Biochemist: A tyrosine stands out among the greasy side chains at this site on our target, a group 1 truncated hemoglobin from Alphaproteobacteria.

The target sequence is: MSKSLYDKYGGFKTVSRVVITFYELVLDSDVVGHHFDDIDMGRLIDHQTKFMSSLLGGPVSFGDERLRTVHRGLIITHAEFDEIITLLSEALQMHGMEQGDINMVRQAIETKRGVIVAREPS

The starting minibinder, 87 residues long, is: SPRFPMILAIHLILSIVLVVLVMNALRREGYSEEETREEIRRLIERILEGSREFLEFVRDLFEGDEEDAELQEENMERLERVLRSLL

A model of the two together, with the target as the first chain:
């Protein structure tokens, strides 16, 4: 019998704490912190932690929307993506996640780099 | 606005983390691949629905930047595509 990552790390209480630590690291980052200079970070962090915490406890509200495809730039640069992953890894490590589990999460996020990155070098 | 894309990227990354953690938990609890896929599909739908509200909240945080409405729909499509690809 083996425990899930969720059970091993205290569930969604740990998720809230990771989110808080992660945003603190983001704010201090020379690479990405400037994006948040004029933002009420207390409101953003509070909202994001409540959102993440509610996802497993609340009933699913179903909305049916038809979306139109519009081509726009991607979200962020490769350098910013790298920094975000590094800071997330540090936050997870600070809250006791073992390196092997962190690597699994990083690898999953890495597979989505091509969709997340906003600007391609060339 | 460069601030909006960064917040969206972080939201997407945190959503990926949540999906991966839940997926791992279901598999360790003995769910079949088909059962796991269905539960993750439901989680992704909840994430997408809440993400619309989150993006509206972020827009209000920036004092109602109205140009973001069209980008918001494009960003929701990208978020859905990324999250469903985890299935």
């Amino acid at each position: 019998m083996s425990k899930s990552l969720y059970d091993k790390y205290g569930g969604f209480k740990t998720v809230s704490r990771v989110v808080i630590t992660f945003y603190e690291l983001v704010l201090d980052s020379d690479v990405v912190g400037h994006h948040f200079d004029d933002i009420d970070m207390g409101r953003l962090i509070d909202h994001q932690t409540k959102f993440m915490s509610s996802l497993l406890g609340g009933p699913v509200s179903f909305g049916d929307e038809r979306l139109r495809t519009v081509h726009r730039g991607l979200i962020i640069t490769h350098a910013e993506f790298d920094e975000i992953i590094t800071l997330l890894s540090e936050a997870l490590q600070m809250h006791g996640m073992e390196q092997g589990d962190i690597n699994m999460v990083r690898q999953a996020i890495e597979t989505k780099r091509g969709v997340i990155v906003a600007r391609e070098p060339s | 606005s460069p601030r909006f894309p960064m917040i969206l990227a972080i939201h997407l990354i945190l959503s990926i983390v949540l999906v991966v953690l839940v997926m791992n938990a279901l598999r360790r609890e003995g769910y079949s691949e088909e059962e796991t896929r269905e539960e993750i599909r439901r989680l992704i739908e909840r994430i997408l629905e809440g993400s619309r509200e989150f993006l509206e909240f972020v827009r209000d945080l920036f004092e109602g930047d109205e140009e973001d409405a069209e980008l918001q729909e494009e960003n929701m499509e990208r978020l859905e595509r990324v999250l469903r690809s985890l299935l």

Structural biologist: Every structure and binding effect here comes from computation, not measurement. Each candidate changes the binder and is compared with the incumbent, the best design so far.

Biochemist: In binder helix 3, Glu74 meets target Val70, His71 and Arg72, while Glu77 grazes that loop. Glu74→Gln/Glu77→Arg: keep or toss?

Structural biologist: Either. Predicted binding is unaffected, so the incumbent stays. Gln74 preserves a hydrogen bond to the target's Arg72 backbone, which needs no charge, and Arg77 finds no lasting partner.

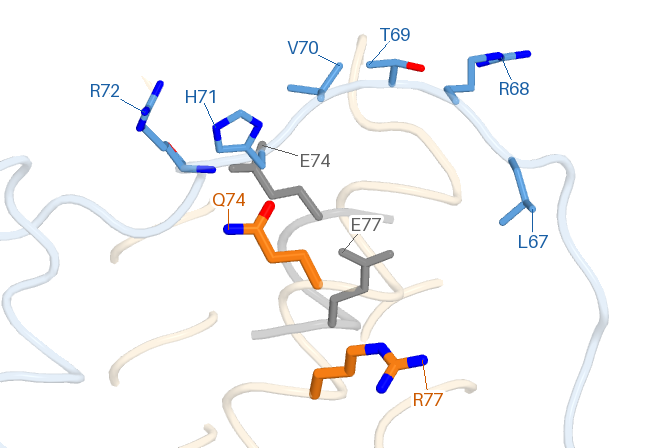
Glu74→Gln/Glu77→Arg beside target residues Leu67 to Arg72, with old side chains gray, new ones orange and target residues blue. Throughout, dashed lines are the polar contacts of just the one model drawn; the text follows the consensus of the predictions, so the two can differ.

Biochemist: Ile7, in helix 1, rests on target Phe36. Tighter or looser after Ile7→Asp?

Structural biologist: Looser, by prediction. No reliable bound arrangement emerges, but burying a carboxylate against an aromatic ring is probably costly.

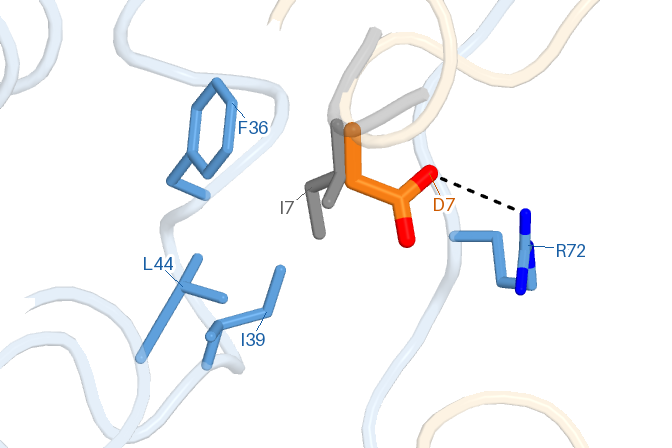
Ile7→Asp with target Phe36, Ile39, Leu44 and Arg72.

Biochemist: Leu61, in helix 2, touches target Arg43 and Leu44. Does Leu61→Val improve or spoil binding?

Structural biologist: It seems to do neither in the model. The shorter valine reaches only Arg43, suggesting that the Leu44 contact is dispensable. Leucine stays.

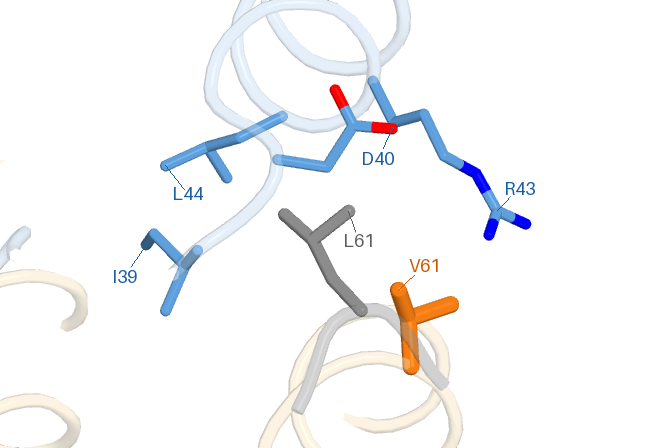
Leu61→Val with target Ile39, Arg43 and Leu44.

Biochemist: Met6, in helix 1, nestles among target Val32, His35, Phe36, Ile76, Glu80 and Ile84; Glu70, in helix 3, has no stable contact. Keep or toss Met6→Ile/Glu70→Asp?

Structural biologist: Either; computed binding holds level, and the incumbent stands. Ile6 retains those neighbours except Glu80, and Asp70 remains unengaged. Both changes conserve the chemistry, which may be why.

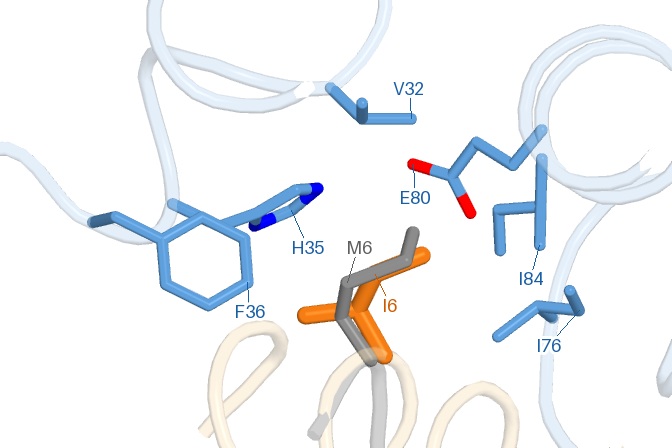
Met6→Ile with target His35, Phe36, Ile76 and Ile84.

Biochemist: Arg78, in helix 3, lies against target Leu74 and Val115. Tighter or looser with Arg78→His?

Structural biologist: Neither, really, as modelled, so arginine stays. Histidine holds both contacts and hydrogen-bonds to the Val115 backbone, perhaps only replacing a bond to water.

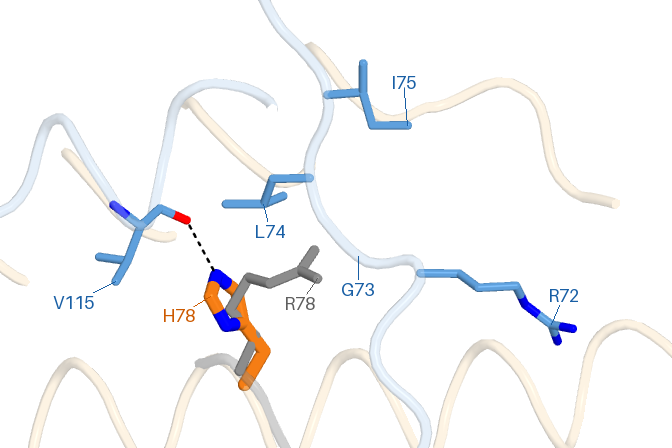
Arg78→His with target Leu74 and Val115.

Biochemist: Leu14, in helix 1, contacts target Val19 and Gln48. Does Leu14→His help or harm binding?

Structural biologist: It is predicted to harm it. The binder's placement becomes uncertain, so I can only infer that a polar ring suits this largely nonpolar pocket poorly.

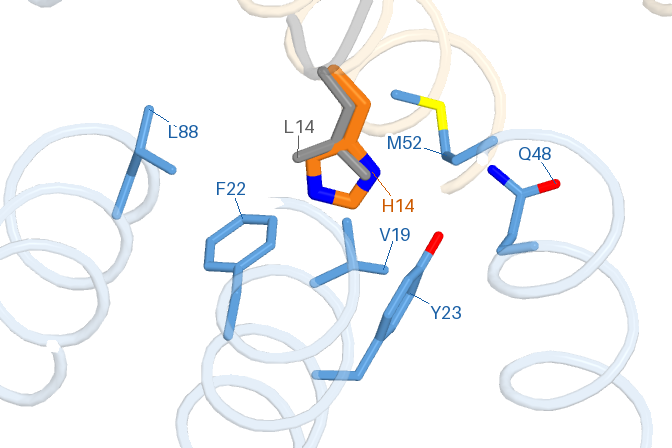
Leu14→His with target Val19, Phe22, Tyr23 and Gln48.

Biochemist: Glu73, in helix 3, just brushes target Leu67. Glu73→Gln: keep or toss?

Structural biologist: Either, with expected binding unchanged; we stay with glutamate. Glutamine makes no persistent contact, so this charge seems to matter little here.

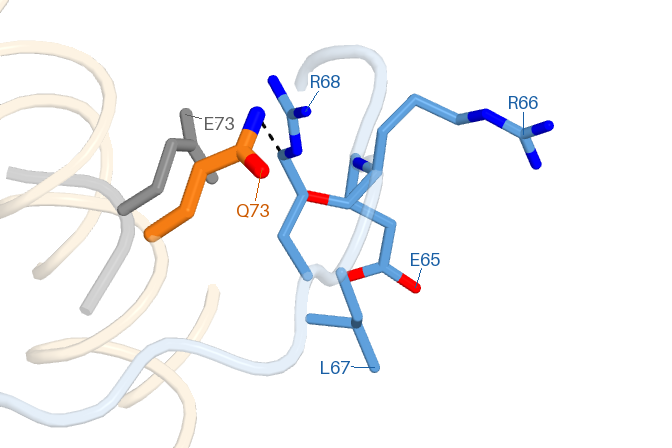
Glu73→Gln with target Glu65, Arg66, Leu67 and Arg68.

Biochemist: Leu21, in helix 1, leans on target Leu5. Tighter or looser after Leu21→Tyr?

Structural biologist: Neither, the prediction says, and leucine remains. Tyrosine meets target Met97 instead, so there is apparently room for a large uncharged side chain.

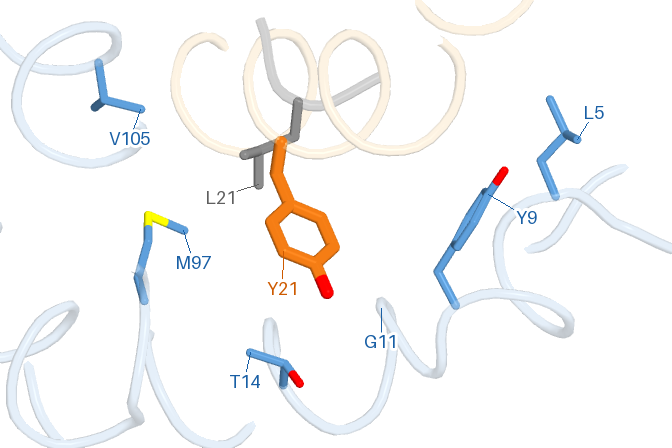
Leu21→Tyr with target Leu5, Tyr9, Met97 and Val105.

Biochemist: Back to Met6, in its pocket between target Phe36 and Ile76. Does Met6→His improve or spoil binding?

Structural biologist: Neither, in the computation, so it is not adopted. Histidine hydrogen-bonds to target His35 and Glu80 but leaves Val32, Phe36 and Ile84. Polar gains may offset lost packing.

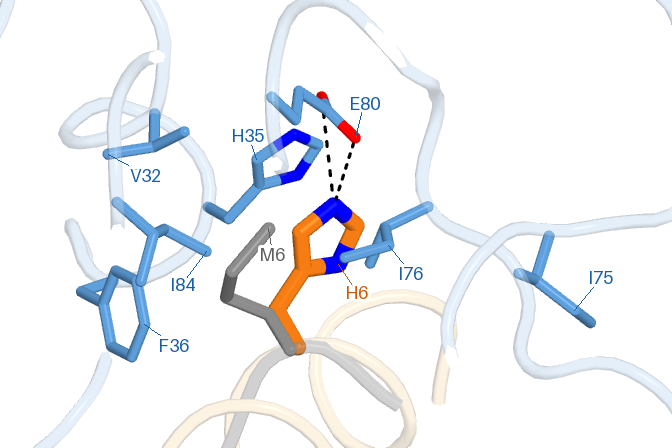
Met6→His with target His35, Phe36, Ile76 and Glu80.

Biochemist: Val17, in helix 1, presses on target Val105 and Ile109. Keep or toss Val17→Ala?

Structural biologist: Keep; predicted binding improves greatly, making this the incumbent. Alanine only skims target Leu88 and Val105, while binder Leu14 gains target Met52 and binder Val20 gains Val105. A small, helix-friendly residue probably lets the helix settle better than branched valine does.

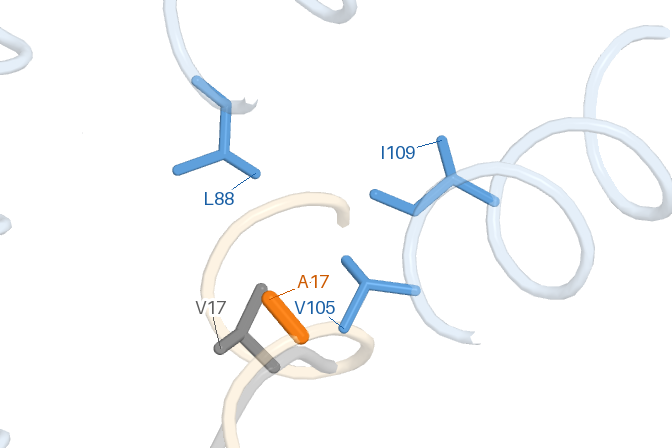
Val17→Ala with target Leu88, Val105 and Ile109.

Biochemist: Leu8, in helix 1, scarcely reaches target Leu74, and binder Glu77 now has no regular partner. Tighter or looser after Leu8→Ala/Glu77→Gly?

Structural biologist: Tighter, as modelled, and both carry forward. Ala8 still grazes Leu74, and Gly77 brushes target Leu67 and Arg68. Elsewhere, binder Arg28 forms a salt bridge with target Glu98, and binder Arg46 bonds to the backbone of target Gly58. The local contacts don't explain the gain, and neither change can be credited alone.

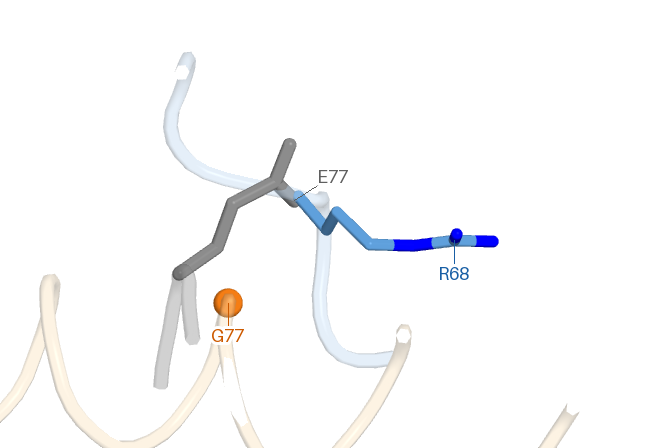
Glu77→Gly with target Arg68.

Biochemist: Binder Ala17 sits lightly by target Leu88 and Val105. Does the reversal, Ala17→Val, improve or spoil binding?

Structural biologist: It spoils predicted binding, so alanine stays. Valine contacts both more fully, yet binder Leu14 loses target Met52. That fits the idea that bulk here props the helix away.

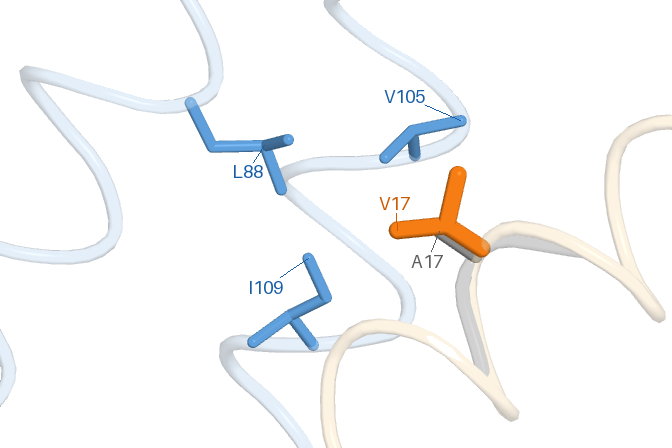
Ala17→Val with target Leu88, Val105 and Ile109.

Biochemist: Ala9, in helix 1, touches target Ile76, and Ile47, in helix 2, touches target Leu55. Ala9→Met/Ile47→Trp: keep or toss?

Structural biologist: Toss; computed binding worsens sharply. Met9 adds target Phe81, Ile84 and Ile116, and Trp47 adds Phe51 and Met52, but binder His11 loses its hydrogen bond to target Gln48, and binder Leu14 loses Met52. The pair probably overfills the interface, though either could be responsible.

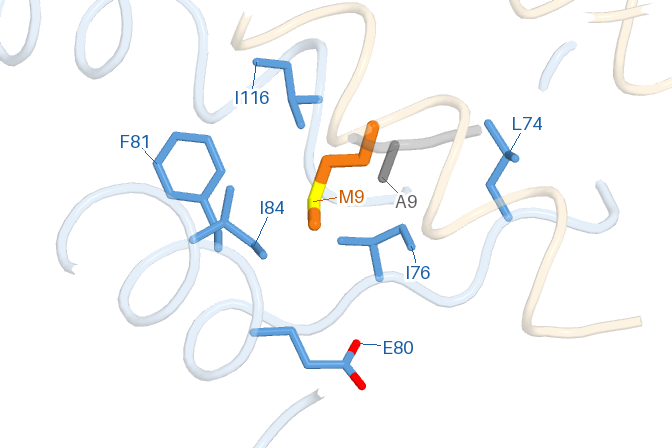
Ala9→Met with target Ile76, Phe81, Ile84 and Ile116.

Biochemist: Binder Ile7 now lies against target Phe36 and Leu44. Tighter or looser with Ile7→Met?

Structural biologist: Tighter, by prediction, and this becomes the incumbent. Methionine keeps both and reaches the site's tyrosine, Tyr23. Its flexible, nonpolar chain seems to fit better than isoleucine or aspartate, even though binder His11 and Asn24 give up hydrogen bonds.

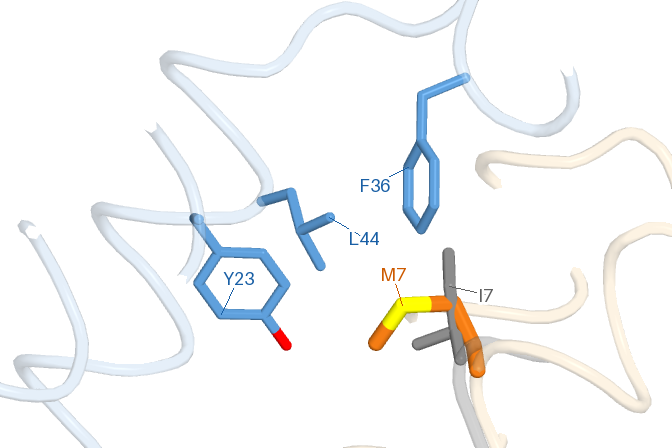
Ile7→Met with target Tyr23, Phe36 and Leu44.

Biochemist: Arg46, in helix 2, runs along target Leu55 and Val60 and hydrogen-bonds to the Leu55 backbone. Does Arg46→Glu help or harm?

Structural biologist: It harms modelled binding and is dropped. Glutamate retains only Val60, probably because it is shorter and cannot donate a hydrogen bond to a backbone carbonyl.

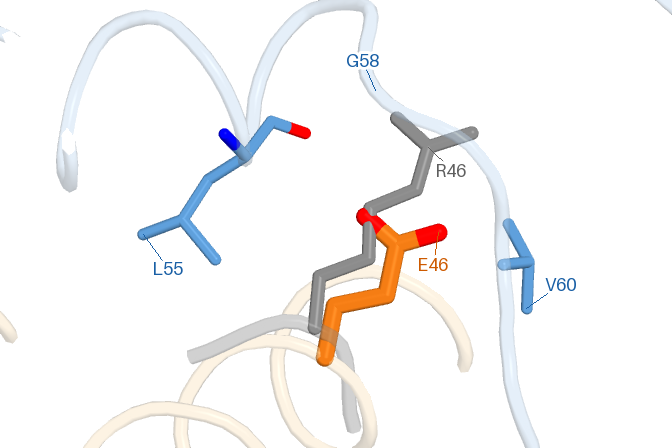
Arg46→Glu with target Leu55, Gly58 and Val60.

Biochemist: Binder Leu21 now sits among target Met97, Asp101 and Val105. Keep or toss Leu21→Glu?

Structural biologist: Toss; binding is expected to worsen. Glutamate touches target Tyr9 and Met97 but brings its negative charge near Asp101. Repulsion could explain why it fares poorly where neutral tyrosine is tolerated.

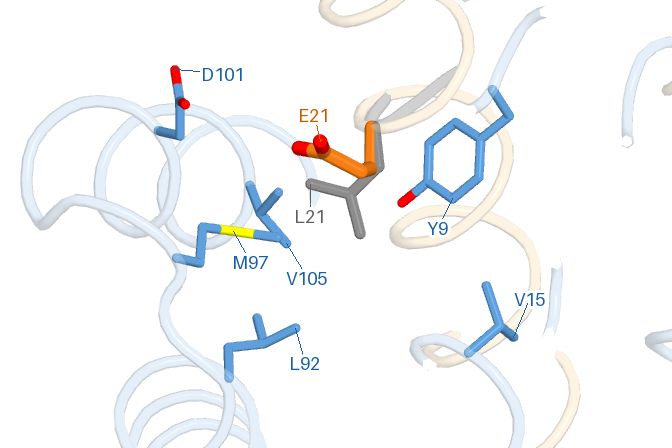
Leu21→Glu with target Tyr9, Met97, Asp101 and Val105.

Biochemist: Phe57, in helix 2, covers target Arg43, Leu44 and His47. Tighter or looser after Phe57→Trp?

Structural biologist: Looser, in the model, so phenylalanine stays. Tryptophan has the same neighbours, so the contacts offer no clear explanation; the larger ring may simply fit less comfortably.

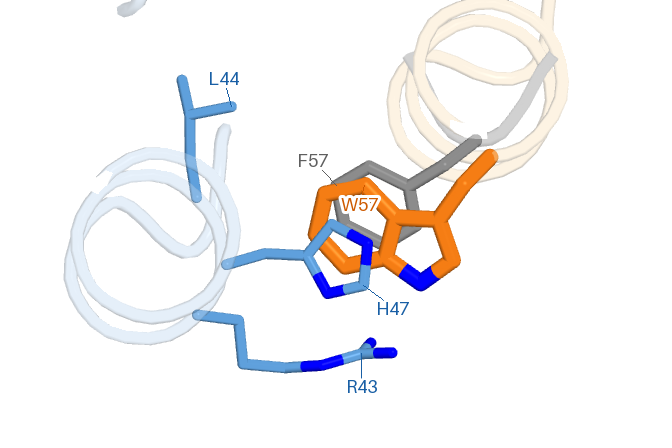
Phe57→Trp with target Arg43, Leu44 and His47.

Biochemist: Which candidate ranks highest overall?

Structural biologist: The one carrying Ile7→Met/Leu8→Ala/Val17→Ala/Glu77→Gly. Its predicted binding is far better than the start's, and its interface is modelled with confidence.

Its sequence is: SPRFPMMAAIHLILSIALVVLVMNALRREGYSEEETREEIRRLIERILEGSREFLEFVRDLFEGDEEDAELQEENMGRLERVLRSLL

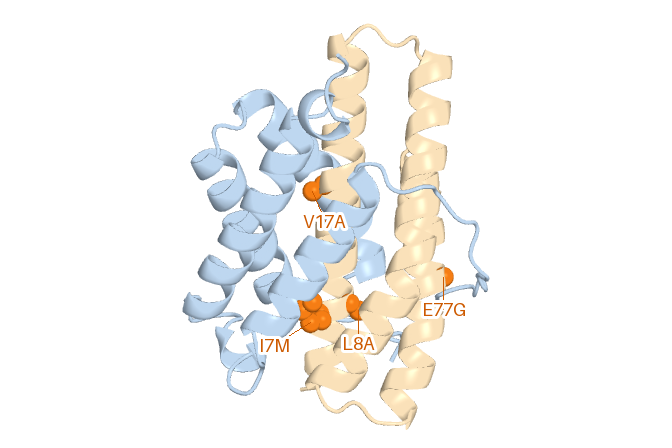
The whole final complex, with the target pale blue, the binder pale orange and side chains that differ from the start as orange spheres.

Biochemist: So what does this target want from a binder?

Structural biologist: The predictions favor a nonpolar face on helix 1 with carefully sized side chains: flexible methionine at 7 against target Tyr23, Phe36 and Leu44, leucine at 14, and small alanine at 17. Binder Ile10, Ile13 and Leu18 also line that face, though no candidate tests them. On helix 2, they favor arginine at 46 to bond with the target backbone and phenylalanine at 57. Alanine at 8 and glycine at 77 are supported only as a pair, while binder positions 6, 61, 73 and 78 tolerate the alternatives tried.

They disfavor acidic residues at binder positions 7, 21 and 46, histidine at 14, and added bulk at 17, at 57, or at 9 and 47 together. At this site, fit appears to matter more than how much a side chain touches.